Side-chain choices for a minibinder against a Sulfurihydrogenibium protein

The target is a putative cytochrome c assembly protein from Sulfurihydrogenibium, possibly a single domain of it: MFKKFASVVLLLVGLSFANPQDLIGKKFVDFYGKDESGKVVKASEYIGKGKPAVIVYWAIGDVDTYKVLPKINQLYKKYKDKVIFIAPLLSVSNPKEVQEAKKFIPIDMPVWLAGSDSIKGYSIEKVDVPYLVFIDKNGNIVDIMTTARDIKKIEENIKKLL

The starting binder has 93 residues: MSEKEKLIEKAVEKFSNGFAEGFYEVKDEGNLEDWIKILRFTLAYNIRMFLREYAKENGGIAEEELKALIKEVMSRVKKREDEFLEKEEKASQ

A model of the two together, with the target as the first chain:
């Protein structure tokens, strides 16, 4: 019940629902964002270039994210030399809100402000955060985890990318 | 009576109940005072997002009117949060 209030992804239901599992085995869906300085960034400039990647979609209003993201941040510190991490933040257009959220949650991985292309591209039709996309060095999606809470499974997926 | 007041009452009930539920989900995580700050922060964010979406769906509301609506809902919800926490503190004595 509280998850409705803790998870603020404003989704309008009216489109055919695509299953995120259908993306597995395909090239990752490219997307734009803004980094914390406000600069426009594009995922294909970093992903599919010889290093594997993990995309970590998250949201400020989701309390369960505050339990899990610190553990994901520990995995980032452990694997950052071998794996690209990007943490796109949903439903935020103001970088100042990122700094306020960081007062409560340690995030050392790069944070991007995500746009609607991420939501459409990965079929984030409801609040499914943390929503993780695991991508190999060639840009192919090897797994997607929705409402991810199982840190052992997350690390297993990272190891499979190596 | 008014559609505006009905919205405020529904939002205050929704978010006040959400605060109580969130409290019980985190009370055993350790460092409860920090978790209370997180709950207040996430609730304030969710109130803003909920009311921004309402404004879009209802033909647009003037920015000043939206700000006043947000402030009113936040003020009433904060009063309910404080009352809830006071009640929980007394129950733990």
């Amino acid at each position: 019940m509280f998850k409705k209030f803790a998870s603020v992804v404003l989704l309008l239901v009216g489109l055919s629902f695509a299953n995120p599992q259908d993306l597995i085995g395909k090239k990752f869906v490219d997307f734009y964002g803004k980094d914390e300085s406000g600069k426009v960034v594009k995922a294909s400039e970093y992903i599919g270039k010889g290093k594997p990647a993990v995309i970590v979609y998250w949201a400020i209003g989701d309390v369960d994210t505050y339990k899990v993201l610190p553990k994901i941040n520990q995995l980032y510190k452990k694997y950052k030399d071998k794996v690209i991490f990007i943490a796109p933040l949903l439903s935020v257009s103001n970088p100042k809100e990122v700094q306020e959220a960081k007062k409560f949650i340690p995030i050392d991985m790069p944070v991007w402000l995500a746009g609607s292309d991420s939501i459409k591209g990965y079929s984030i039709e409801k609040v499914d955060v943390p929503y993780l996309v695991f991508i190999d060095k060639n840009g192919n999606i090897v797994d997607i985890m929705t409402t991810a809470r199982d840190i052992k499974k997350i690390e297993e997926n990272i190891k499979k990318l190596l | 009576m008014s559609e505006k007041e009905k919205l405020i009452e529904k939002a205050v009930e929704k978010f006040s109940n959400g605060f109580a539920e969130g409290f019980y989900e985190v009370k055993d995580e350790g460092n409860l005072e920090d978790w209370i700050k997180i709950l207040r922060f996430t609730l304030a964010y969710n109130i803003r997002m909920f009311l921004r979406e309402y404004a879009k769906e209802n033909g647009g509301i003037a920015e000043e009117e939206l700000k006043a609506l947000i402030k009113e809902v936040m003020s009433r919800v904060k009063k309910r949060e404080d009352e809830f926490l006071e009640k929980e503190e007394k129950a733990s004595q």

The site centers on target residues Ile60, Gly61, Val63, Tyr66 and Phe104, a largely nonpolar patch bordered by charged residues such as Asp64, Lys67 and Glu97. The binder lays its second helix across this patch, while its first helix and the connecting loop sit near Asp64 and Lys67.

Nothing here is measured, and every structure and outcome is a prediction. Each design is made from the best one so far, which I call the template, and compared with it.

The first edit is lysine 14 to aspartate, in the binder's first helix, where the lysine makes no lasting contact with the target. The model says this strengthens the interface, so Asp14 goes into the template. The aspartate has no regular partner either. The binder shifts on the target, but no direct contact explains the gain.

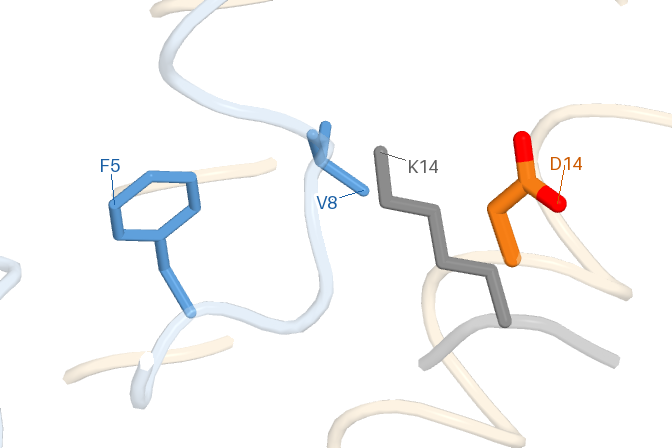
Lysine 14 to aspartate near target Phe5 and Val8, with the old side chain gray, the new one orange and target residues blue. Only one of the repeated predictions is pictured each time, with dashes for its possible hydrogen bonds; the text follows the consensus of the predictions, so the two can differ.

Next, valine 26 to leucine in the first helix is paired with isoleucine 38 to leucine in the second. Val26 grazes target Val63 and Lys67, while Ile38 rests against target Tyr66 and Phe104. The prediction is a much worse binder, and both edits are dropped. The model finds no reliable placement for it. Leucine's different branching may fit the aromatic pair poorly, but either edit could be responsible.

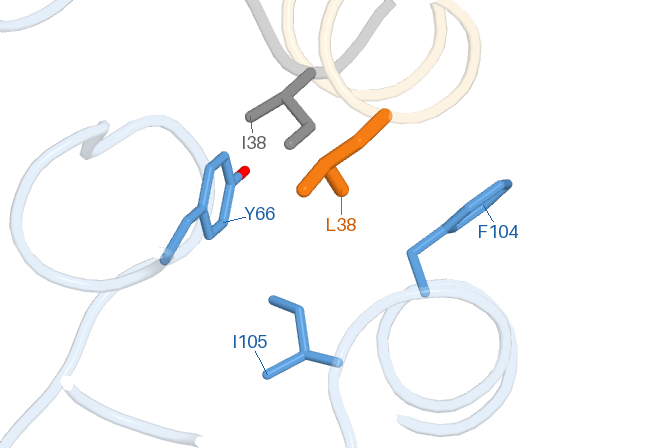
Isoleucine 38 to leucine, with target Tyr66, Phe104 and Ile105.

Lysine 37 to histidine changes a second-helix residue that just brushes target Phe104. Carrying this edit, the binder forms a weaker predicted interaction than the template does, so Lys37 stays. His37 does pack against Phe104, which suggests that the added contact is worth less than the lysine's charge or helix-forming tendency.

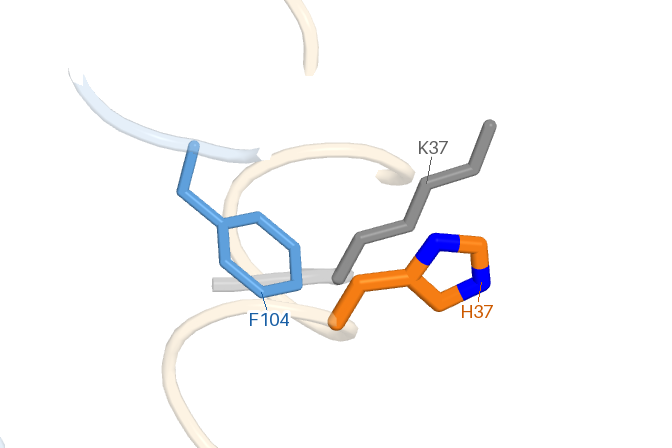
Lysine 37 to histidine beside target Phe104.

Phenylalanine 41 to tryptophan enlarges a ring in the middle of the second helix, nestled among target Ile60, Tyr66, Glu100, Ala101 and Phe104. Computationally, this design binds far less favorably than the template and is set aside. No convincing complex emerges, perhaps because the larger indole overfills a space that suits a phenyl ring.

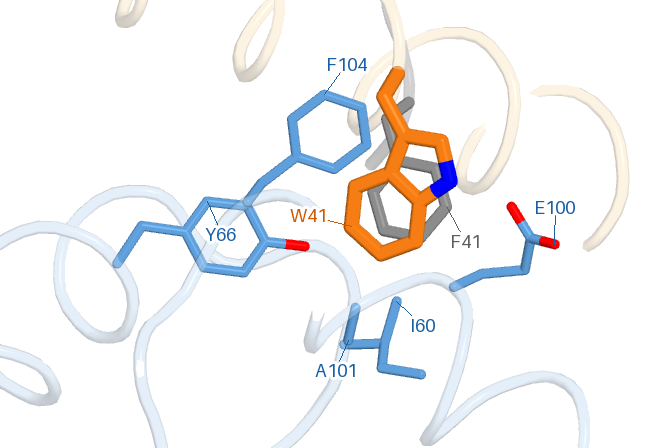
Phenylalanine 41 to tryptophan among target Ile60, Tyr66, Glu100, Ala101 and Phe104.

Lysine 37 to leucine returns to the residue at the edge of target Phe104. The model says this greatly weakens the interface, and the lysine again stays. There is no dependable bound structure to inspect. Leucine forms helices well, so the loss of a soluble, positively charged side chain is the likelier explanation for both this result and the histidine one.

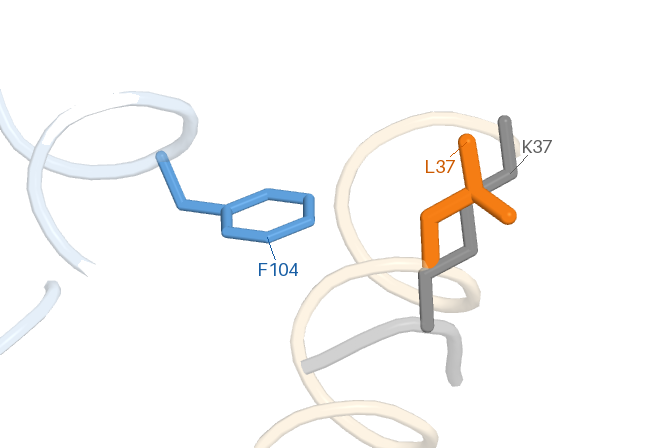
Lysine 37 to leucine beside target Phe104.

Tryptophan 35 to tyrosine alters the early part of the second helix, where the indole lies against target Tyr66 and Lys67. This is expected to be a far poorer binder and is not kept. Its position on the target becomes uncertain. An aromatic ring alone is apparently not enough, and the breadth of the indole may matter.

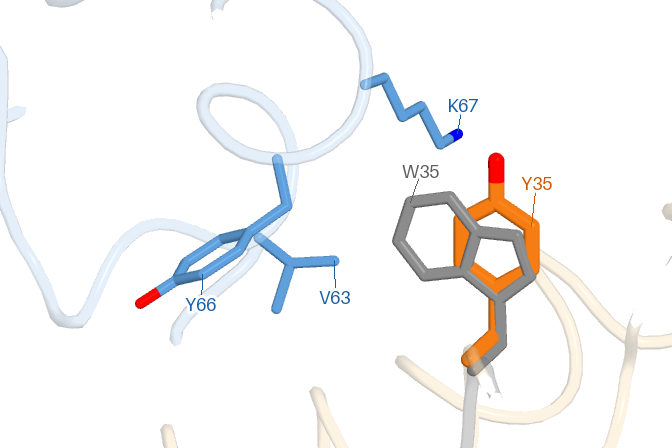
Tryptophan 35 to tyrosine, overlaid on the template's pose, with target Val63, Tyr66 and Lys67.

Asparagine 46 to tyrosine, farther along that helix, replaces a side chain that hydrogen-bonds to the backbone of target Gly61. With this edit, the modelled interaction is much weaker than the template's, so Asn46 remains. The binder has no well-defined seat. Glycine leaves its backbone open to a close approach, and a long, rigid ring probably cannot stand in for a short amide there.

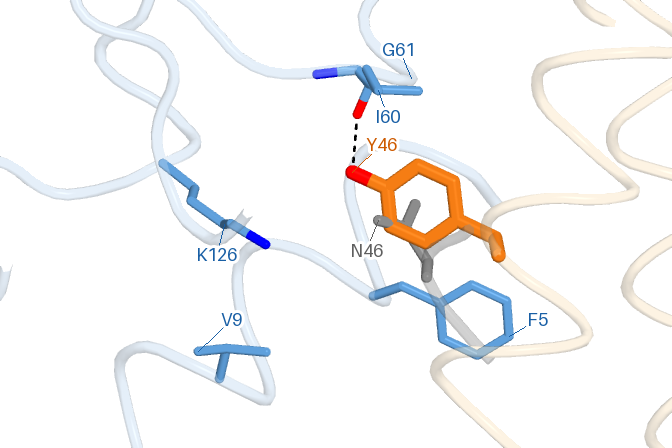
Asparagine 46 to tyrosine, with target Phe5, Val9, Ile60, Gly61 and Lys126.

The next design combines glutamate 29 to proline with phenylalanine 41 to tyrosine. Glu29, in the binder's loop, packs against target Lys67 and forms a salt bridge with it, while Phe41 fills the space around target Ile60 and Phe104. Computed binding is far less favorable than the template's, and neither edit is kept. The model cannot settle on a complex. Proline removes a charge and restricts the loop, and tyrosine brings a hydroxyl into mostly nonpolar surroundings, so either could be the cause.

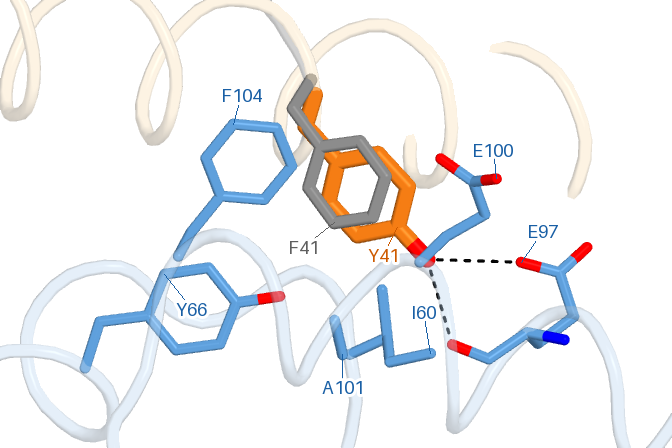
Phenylalanine 41 to tyrosine, with target residues including Ile60, Tyr66 and Phe104.

Tryptophan 35 to methionine puts a flexible chain where the indole meets target Tyr66 and Lys67. The model says the interface weakens, so Trp35 stays. Met35 reaches Lys67 but not Tyr66, the binder shifts, and its Glu29 loses both packing and the salt bridge with Lys67. Together with the tyrosine result, this suggests that the large indole helps hold this end of the interface in position.

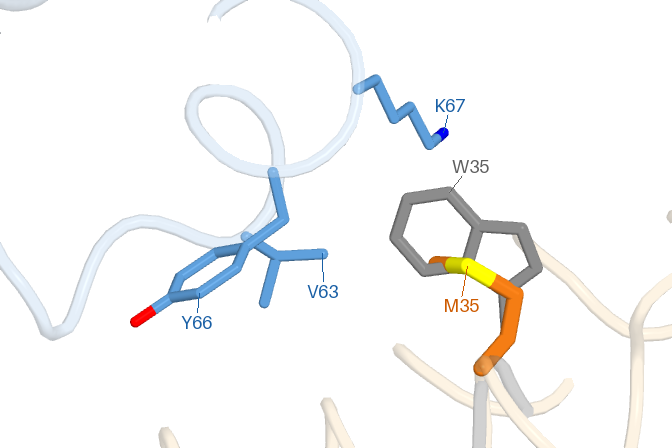
Tryptophan 35 to methionine, with target Val63, Tyr66 and Lys67.

Leucine 43 to serine shrinks a second-helix residue that has no consistent target contact. The prediction is a better binder, and Ser43 joins the template. The serine makes no steady contact in this design either, but binder Tyr45 gains a hydrogen bond to target Ser91, while binder Glu29 loses its salt bridge to target Lys67. The benefit looks indirect, possibly a small change in how the helix sits.

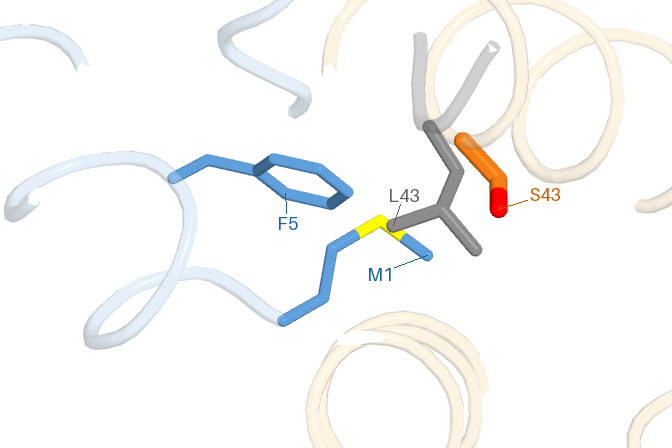
Leucine 43 to serine, with target Met1 and Phe5.

Glycine 22 to alanine comes together with threonine 42 to isoleucine. Gly22, in the first helix, has no regular target partner, and Thr42, in the second, sits on target Gly61, Val63 and Tyr66. Carrying both edits, the binder forms a stronger predicted interaction and becomes the template. Ile42 covers the same residues as the threonine, and Ala22 lightly touches Val63. Binder Glu29 regains its salt bridge, while binder Leu39 comes away from Val63. Isoleucine plausibly suits the nonpolar patch and alanine may steady its helix, but the credit cannot be divided.

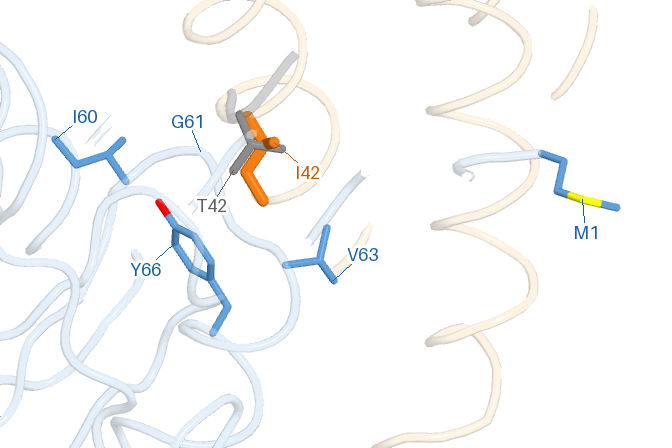
Threonine 42 to isoleucine, with target residues including Gly61, Val63 and Tyr66.

Alanine 62 to serine changes a binder loop residue that does not engage the target. Computationally, this design binds comparably to the template, which keeps Ala62. The serine also stays clear of the target, so its hydroxyl presumably has little to offer the interface.

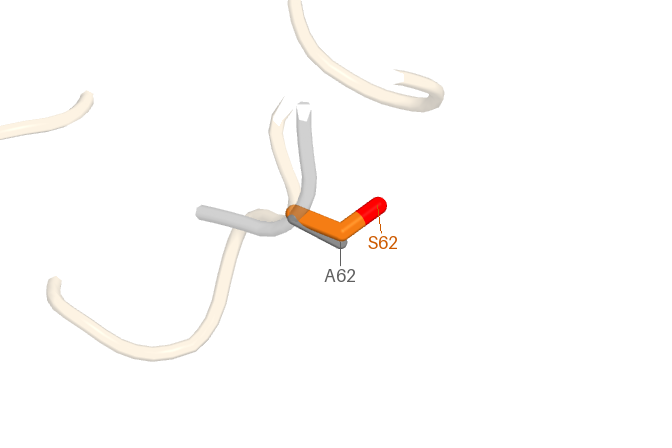
Alanine 62 to serine, with the old binder overlaid on the new pose and no target residue near enough to draw.

Isoleucine 42 to threonine is now paired with methionine 49 to arginine. Ile42 covers target Gly61, Val63 and Tyr66, and Met49, later in the same helix, skims target Val92 and Glu97. The model says the pair weakens the interface, so the template stands. Thr42 misses Val63, although binder Leu39 picks it up again, and Arg49 lands near the positive charge of target Lys126. Poorer packing and charge repulsion are both plausible, and this design does not separate them.

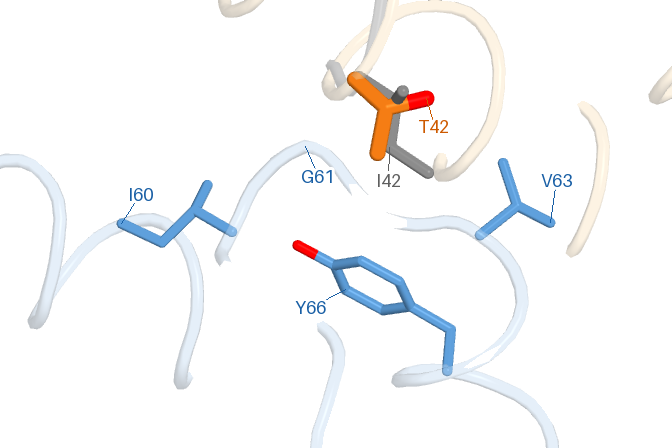
Isoleucine 42 to threonine, with target Ile60, Gly61, Val63 and Tyr66.

Asparagine 46 to phenylalanine and arginine 48 to tyrosine add rings to the second helix. Asn46 packs against target Gly61 and bonds to its backbone, while Arg48 only just reaches target Glu97. The expected result is a much worse binder, and both edits are discarded. No trustworthy placement is found. That agrees with the earlier tyrosine at position 46, though losing a positive charge near Glu97 may contribute.

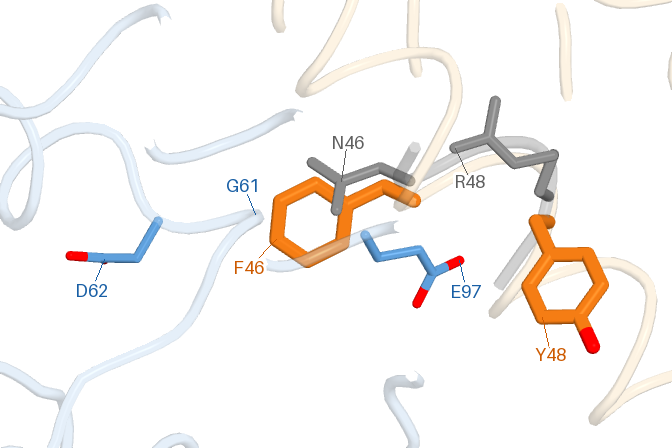
Asparagine 46 to phenylalanine and arginine 48 to tyrosine, overlaid on the template's pose, with target Gly61, Asp62 and Glu97.

Isoleucine 42 to glutamine is a single edit at the residue covering target Gly61, Val63 and Tyr66. With it, the predicted interaction is far weaker than the template's, and Ile42 stays. Gln42 keeps those contacts and even adds a hydrogen bond to the backbone of target Asp62. Burying a long polar side chain probably costs more than that bond returns, whereas threonine and isoleucine share a compact, branched shape.

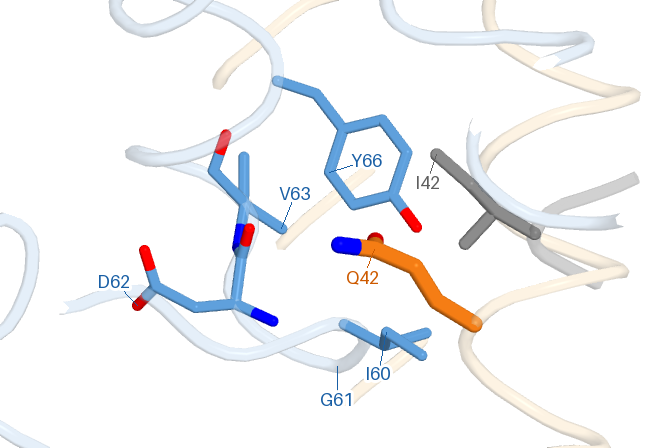
Isoleucine 42 to glutamine, with target Ile60, Gly61, Asp62, Val63 and Tyr66.

Tyrosine 45 to threonine shortens a second-helix residue that lies on target Ile60, Gly61 and Glu97 and hydrogen-bonds to target Ser91 and Ser93. Computationally, the design binds less favorably than the template, so Tyr45 is retained. Thr45 holds on to Ile60 alone. It seems too short to span the surface between that residue and the serine-bearing loop.

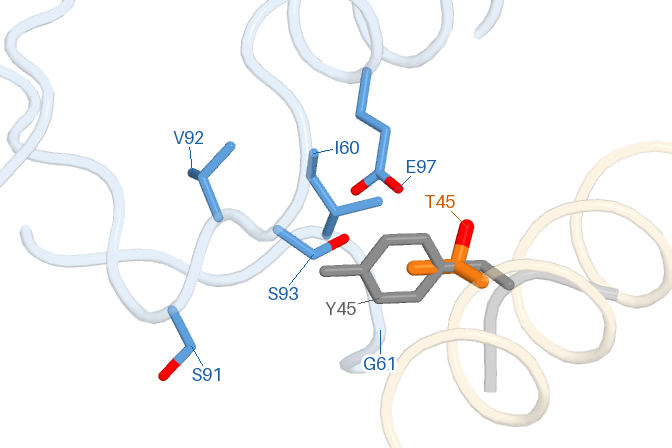
Tyrosine 45 to threonine, with target residues including Ile60, Ser91, Ser93 and Glu97.

Valine 26 to tryptophan enlarges the first-helix residue that makes glancing contact with target Val63 and Lys67. The model says this strengthens the interface, and Trp26 enters the template. It hydrogen-bonds to target Asp64 and packs against Asp64, Lys67 and Arg149. Binder Ala22 settles onto target Val63, and binder Glu29 trades its Lys67 salt bridge for one with target Lys71 plus a backbone hydrogen bond with Lys67. Binder Trp35 loses touch with target Tyr66. The indole likely suits this charged rim because it offers both a hydrogen-bond donor and a flat face for long side chains to lie on.

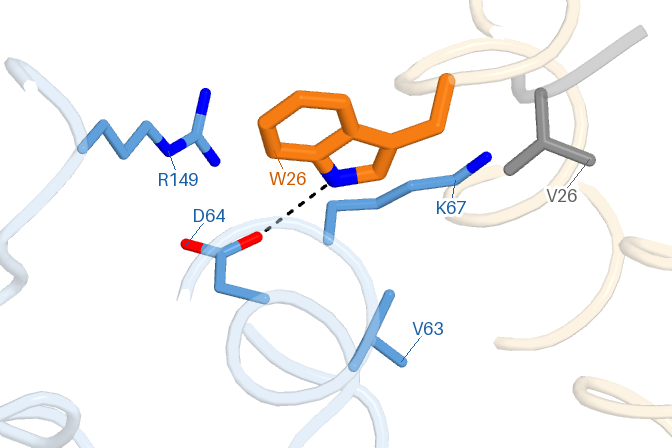
Valine 26 to tryptophan, with target Val63, Asp64, Lys67 and Arg149.

That design is the best overall, with a confidently modelled interface and predicted binding far better than the start's. It carries Asp14, Ala22, Trp26, Ile42 and Ser43: MSEKEKLIEKAVEDFSNGFAEAFYEWKDEGNLEDWIKILRFISAYNIRMFLREYAKENGGIAEEELKALIKEVMSRVKKREDEFLEKEEKASQ

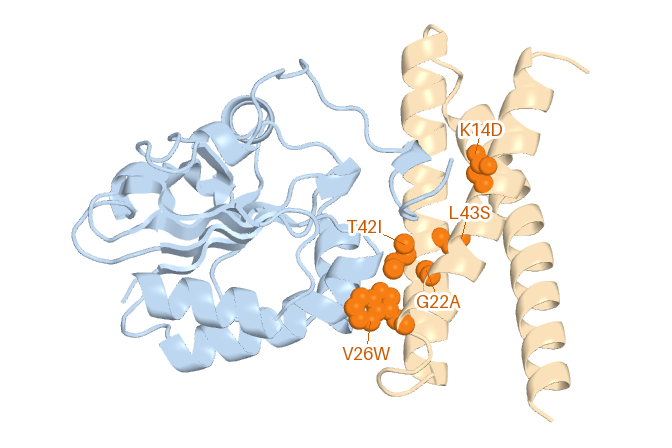
The final complex, with the target pale blue, the binder pale orange and side chains that differ from the start as orange spheres.

For this target, the predictions favor a closely fitted nonpolar face on the binder's second helix: Ile38 against target Tyr66 and Phe104, a plain phenyl ring at 41, and a compact, branched hydrophobe at 42 over target Gly61 and Val63. Beside that face, they favor a long aromatic residue at 45 and a short amide at 46 that reaches the Gly61 backbone. Tryptophan is preferred at both 26 and 35, around target Lys67. Complementary charges line the rim of the final model, with binder Glu25 and Glu29 meeting target Arg149 and Lys71, and binder Arg48 and Arg52 meeting target Glu97.

The predictions argue against a larger ring at 41, aromatic residues at 46, glutamine at 42, smaller side chains at 35 or 45, and trading Lys37 for histidine or leucine. They also favor Asp14 and Ser43, whose benefits appear indirect, and they show that an extra contact or hydrogen bond need not improve a design when the side chain is a poor match for its surroundings.